Q: The target is translation initiation factor 1A: MDNDNDENTIRVITPNKKSGEIYGIVEKMSGASRLIVMCEDGVTRNCRIPGKMKKRMWIREGDLVIVKPWEFQDEKGDIIYRYTKTQAAYLSRNHMLPEIIDVFNEKQ
The starting minibinder is: GQGELSEEEEEANRRWLRETAERLRDPRDFAREVRRRLRRTGDPNPASTQILAIRVWHEMERERREVAQ

A model of the two together, with the target as the first chain:
Amino acid sequence: MDNDNDENTIRVITPNKKSGEIYGIVEKMSGASRLIVMCEDGVTRNCRIPGKMKKRMWIREGDLVIVKPWEFQDEKGDIIYRYTKTQAAYLSRNHMLPEIIDVFNEKQ
Amino acid sequence: GQGELSEEEEEANRRWLRETAERLRDPRDFAREVRRRLRRTGDPNPASTQILAIRVWHEMERERREVAQ
Repeated sequence: MDNDNDENTIRVITPNKKSGEIYGIVEKMSGASRLIVMCEDGVTRNCRIPGKMKKRMWIREGDLVIVKPWEFQDEKGDIIYRYTKTQAAYLSRNHMLPEIIDVFNEKQ
Repeated sequence: GQGELSEEEEEANRRWLRETAERLRDPRDFAREVRRRLRRTGDPNPASTQILAIRVWHEMERERREVAQ
């Protein structure tokens, strides 16, 4: 059983920038399956939550997410992933987040 | 208890964020100052202030590009 000092190369998903995925911070809920998300590019998007994710999604304001904007309606997008607080802190500690959205490391 | 800011506090945050984003011009320096303010003021809703900071930064950058064109 290998325990790396880096606490393993955990497979924390990150945005696929070549396919247009970006980070976002959840601003508020907008209906049963929708979130208003402030994305790292400064655009607020109304994002839908895939049906597969709704069952255990307890999303709160301030959660870090990955968004894939829609091709023909850039003000909308799909939620690809929601990070736990532990995962967001990990990304922040390792300087993996864009500076403008990275306040997770500063004493919460 | 809901981590809400008064209208005066929200306005003060927005003004401070605009002035700071204009002054610093470097997103790393801006982010650092926002973190310091959140800690110093005991912001009851740091996520909301963070979201506003992201918006203000990008609005300021967009305005700079439009003026330069």

A: All structures and binding outcomes here are computed, not measured.

Q: Is R39W+Q50Y predicted to outperform the starting design?

A: No, it underperforms. Binder R39 sits near the like-charged target K107, and binder Q50 rests against target V103. With both made aromatic, no reliable pose emerges, perhaps because their bulk outweighs any relief from repulsion.

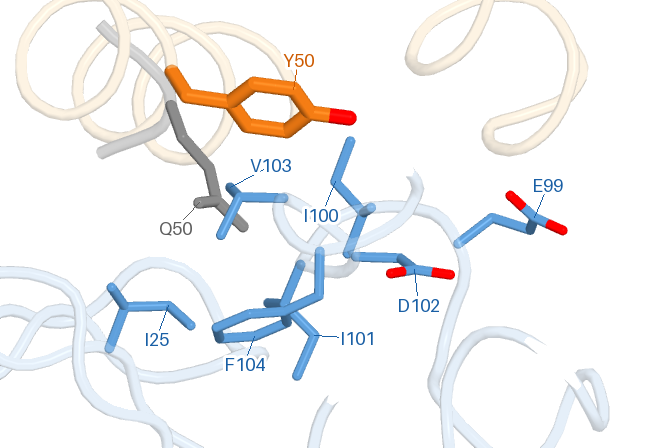
Q50Y near target V103 and F104, with the old side chain gray, the new one orange and target residues blue. These views use one predicted model apiece and draw its polar contacts as dashes; the text counts only contacts that most of the models share.

Q: How do the predictions classify Q50M+R55V?

A: Strongly affinity-reducing. Besides replacing Q50, it removes R55, which forms a salt bridge with target E27 and lies against target M38. Valine has neither that charge nor that reach, which may explain why the placement becomes uncertain.

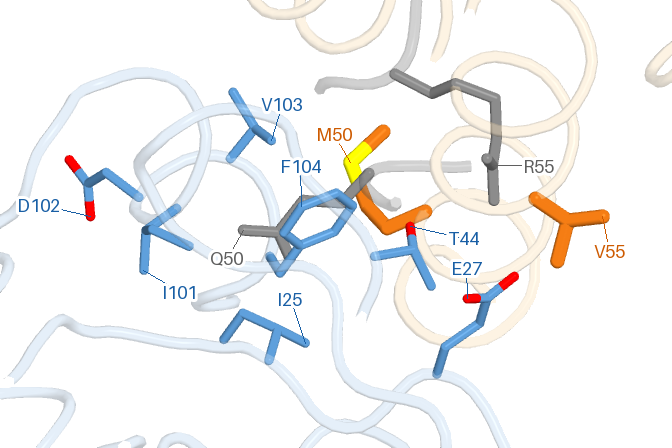
Q50M+R55V with target E27 and V103.

Q: Does R39M+I54E make the modelled binder stick better?

A: No, much worse, with no dependable pose. I54, on the binder's third helix, nestles among target M38, I100 and I101. Burying a carboxylate in that greasy patch is probably costly, though R39M could contribute.

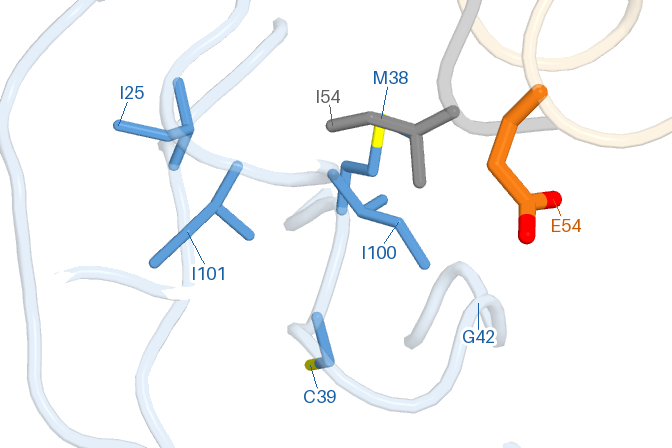
I54E near target M38, I100 and I101.

Q: Is the target expected to be bound less tightly after R35L+H58E?

A: Yes, far less. Binder R35 touches target V103, while H58 hydrogen-bonds to the backbone of target E40 and D41. The variant has no convincing pose, and glutamate may be repelled by those two acids.

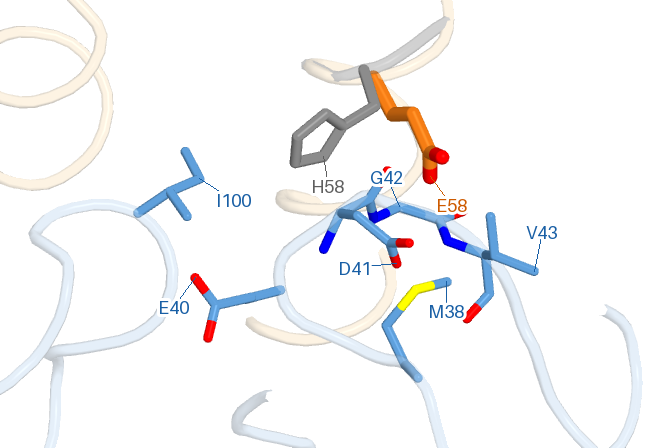
H58E laid onto the earlier pose, near target E40, D41 and G42.

Q: Is A47E+I51Y predicted to beat the starting design?

A: No, it falls far short and cannot be placed reliably. Binder A47 lies against target E61, and I51 against target I25, E27 and M38. Glutamate would bring like charges together, while tyrosine may overfill the isoleucine's space.

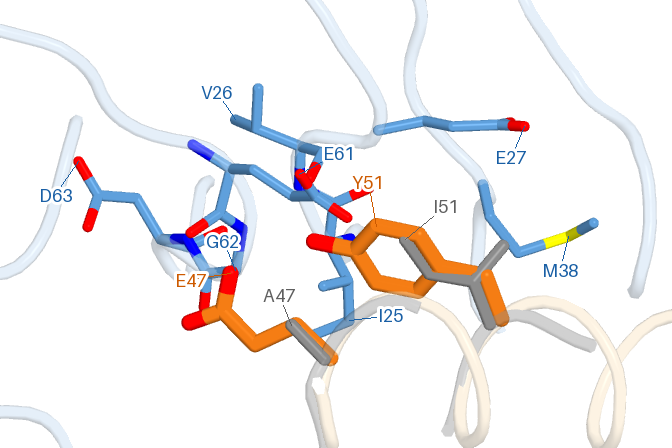
A47E+I51Y laid onto the earlier pose, near target I25, E27, M38 and E61.

Q: Which way does R28A+S48K move predicted affinity?

A: Upward, so this becomes the working design. Alanine, on the second helix, keeps the contact R28 makes with target E99. S48 grazes target E61, whereas K48 finds no lasting partner. These contacts don't explain the gain.

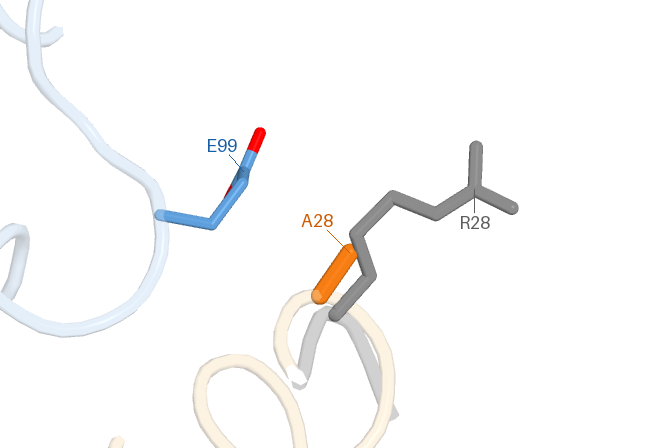
R28A beside target E99.

Q: Does Q50N+I51L improve modelled binding over the working design?

A: No, it makes binding much worse, and the pose becomes unreliable. Both swaps are conservative, but asparagine may fall short of target V103, and leucine branches differently from isoleucine. Shape seems to matter here.

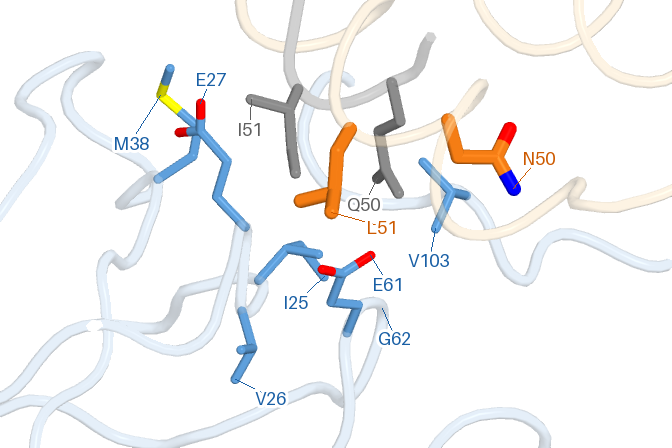
Q50N+I51L near target I25, M38 and V103.

Q: Will the predicted grip loosen after L38I+A47D?

A: Yes. Binder L38 only brushes target V103, and isoleucine loses even that. A47 grazes target G62, while aspartate grazes both G62 and E61. An acid beside an acid is a plausible cost.

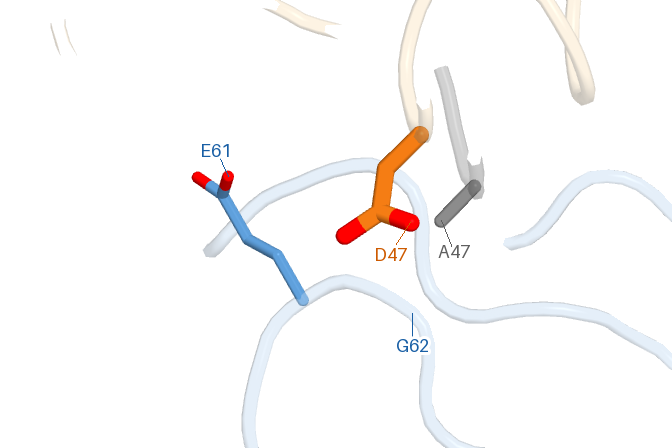
A47D beside target E61 and G62.

Q: Is K48E+W57S expected to outperform the working design?

A: No, it underperforms badly, with no trustworthy pose. K48 has no lasting contact, but W57 covers target I100. Serine probably leaves that hydrophobic side chain exposed, and the charge reversal may also hurt.

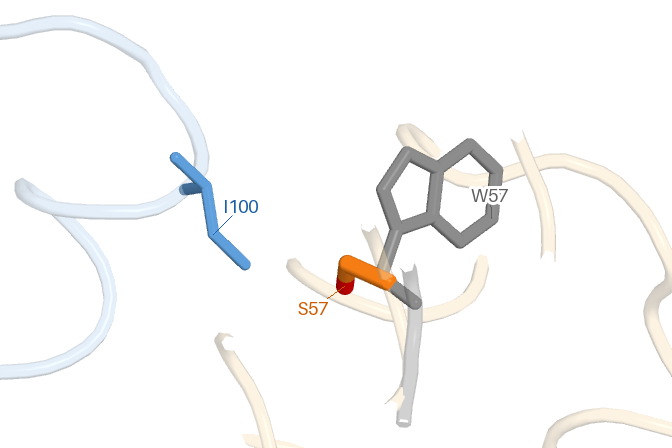
W57S beside target I100.

Q: Is Q50V+I54M computed to enhance affinity, reduce it or leave it unchanged?

A: To reduce it. Valine keeps the contact with target V103. Methionine still reaches target M38 and I101 but loses I100, suggesting that branched isoleucine fills this patch better.

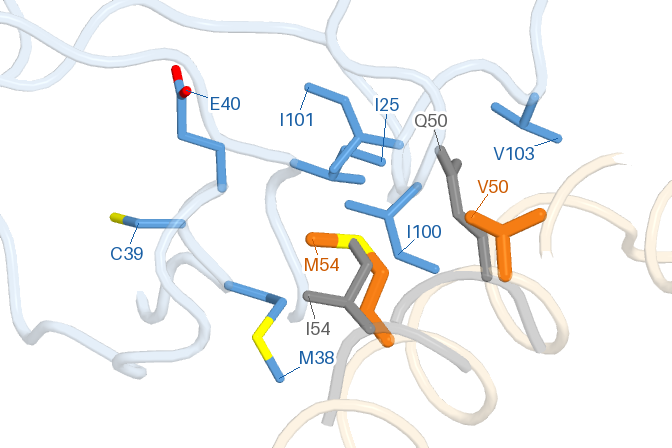
Q50V+I54M near target M38, I100, I101 and V103.

Q: Does A28R+H58R help the binder stick in the predictions?

A: No, binding is much worse and the placement uncertain. A28R restores the original residue facing target E99. H58R replaces a ring that hydrogen-bonds to target E40's backbone and lies against D41 and G42. Since the starting design tolerates R28, the long, charged R58 is the likelier cause.

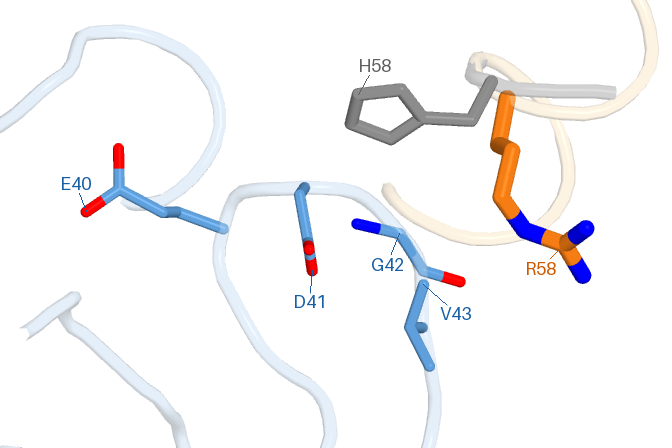
H58R laid onto the earlier pose, near target E40, D41 and G42.

Q: Is the target predicted to be held less tightly after W57F+H58F?

A: No, more tightly, and both swaps carry forward. F57 covers target I100 as tryptophan does. F58 gives up the histidine's hydrogen bond and lies across target M38, C39, G42 and V43, a surface that seems to suit a nonpolar ring.

The pose also shifts. Binder R32 gains a salt bridge to target E99, I51 trades target I25 and E27 for G62, and F30 loses its packing against target I100. Neither swap can take sole credit.

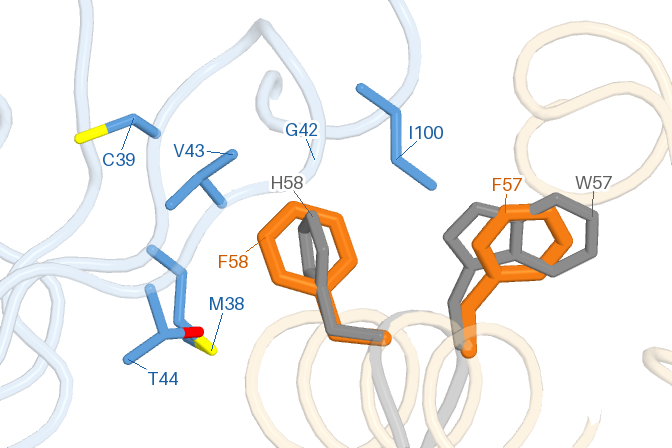
W57F+H58F near target M38, G42, V43 and I100, with the old binder laid onto the new pose.

Q: Does E4P+T20L outperform the working design in the modelling?

A: No, it underperforms. Neither the loop position 4 nor the first-helix position 20 steadily touches the target, before or after. Yet the pose moves: binder I51 returns to target I25 and E27, while R55 loses packing against E27 and F58 against M38. The effect is presumably indirect.

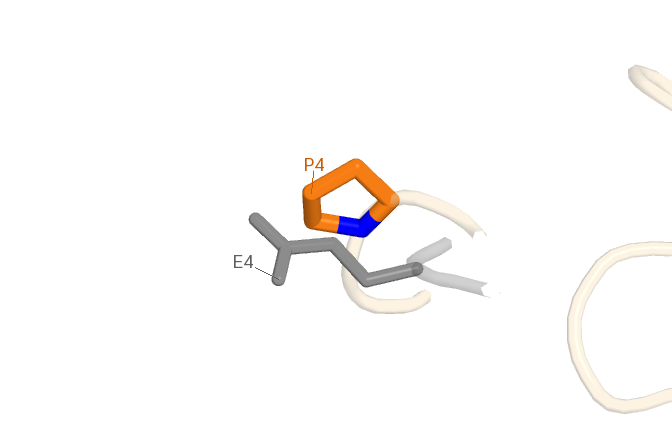
E4P, with the old binder laid onto the new pose and no target residue close enough to draw.

Q: How does P27Y+F30W rate for predicted affinity?

A: Strongly reducing. Binder P27 sits against target I100, and F30 just reaches it. The larger rings yield no reliable pose, perhaps through crowding, or because proline helps shape the second helix.

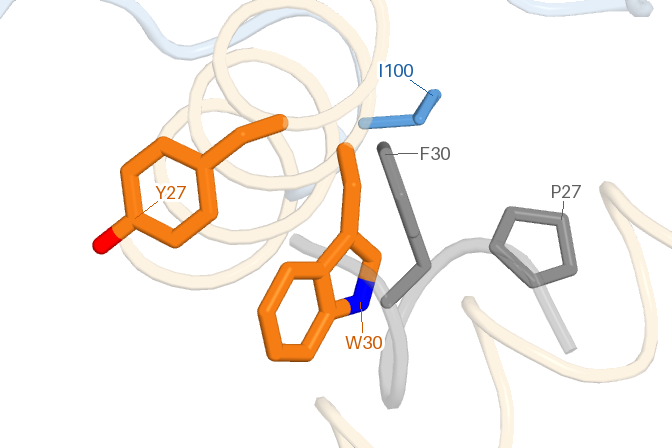
P27Y+F30W laid onto the earlier pose, beside target I100.

Q: Does R39Y+F58M strengthen predicted binding?

A: No, it weakens it greatly. Binder R39 touches target Q108, while tyrosine has no steady partner. M58 leaves the ring's site for target E40, I100 and I101. As the pose shifts, the R32 salt bridge to target E99 breaks and binder D26 approaches that same acid. The flat ring may help hold the binder in register.

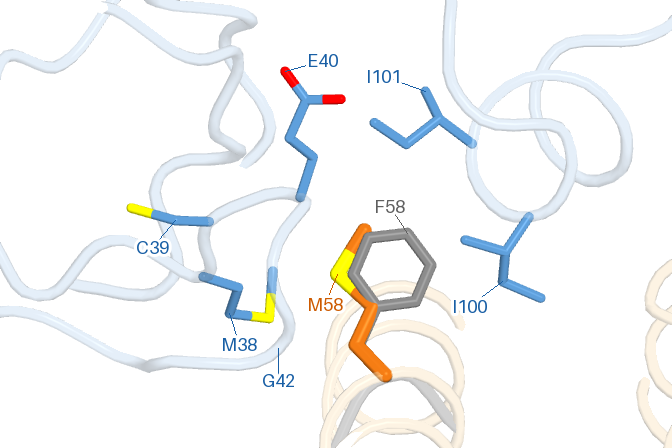
F58M near target M38, E40, I100 and I101, with the old binder laid onto the new pose.

Q: Should the modelled hold be weaker after A28F+I51V?

A: Yes, far weaker, with no credible pose. Binder A28 skims target E99, and I51 now contacts target E61, G62 and V103. Phenylalanine may crowd the first site, while the shorter valine may underfill the second.

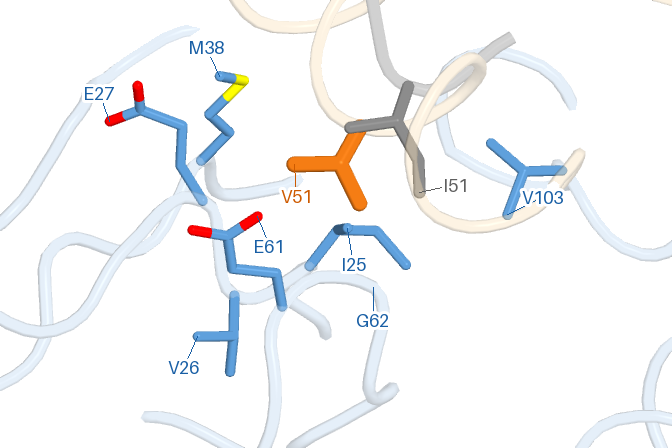
I51V near target E61, G62 and V103.

Q: Is Q2E+A47K predicted to outperform the working design?

A: Yes, and both swaps are kept. Position 2 stays free of steady target contact. A47 hardly reaches target V103, whereas lysine hydrogen-bonds to the backbone of target G62 and lies against G62, V103 and F104. That added reach is the likelier source of the gain, though it is not tested alone. Binder F30 also regains target I100, while R32 loses some packing on target E99 and R35 loses a hydrogen bond to target D102's backbone.

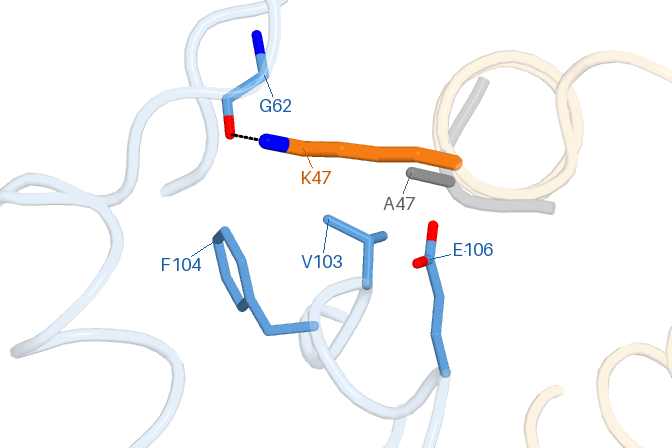
A47K near target G62, V103 and F104.

Q: Which design is best overall?

A: The one carrying Q2E+R28A+A47K+S48K+W57F+H58F, which has a confidently modelled interface and is predicted to bind far better than the start.
Its sequence is: GEGELSEEEEEANRRWLRETAERLRDPADFAREVRRRLRRTGDPNPKKTQILAIRVFFEMERERREVAQ

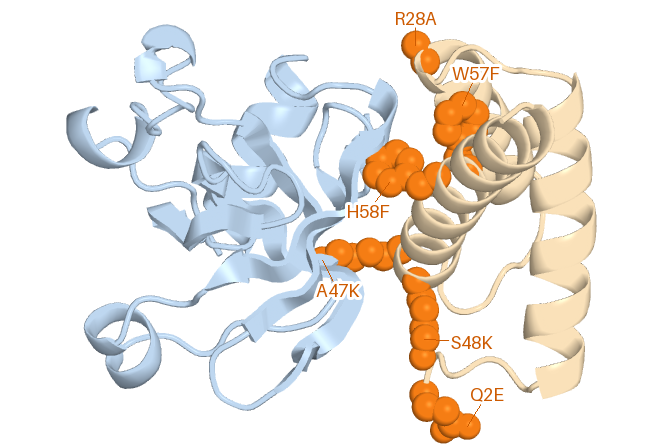
The final complex, with the target pale blue, the binder pale orange and the changed side chains as orange spheres.

Q: What does this target want from a binder?

A: The predictions favor a closely fitted hydrophobic core on the third helix. Binder I54 meets target I25, M38, I100 and I101, with I51 against G62 and V103, F57 on I100, and F58 over M38 and G42. From the second helix, compact P27 and the F30 ring add cover for target I100, while small A28 sits by E99.

Around that core they favor long, basic or polar side chains. Binder R32 and R35 pair with target E99, R55 pairs with E27, K47 hydrogen-bonds to G62's backbone, and Q50 to N105.

Because the swaps come in pairs, the cautions are inferences. The predictions disfavor acids at binder positions 47 and 54, charged or flexible residues at 58, a small polar residue at 57, extra bulk at 27, 28 and 30, and replacing Q50, I51 or R55.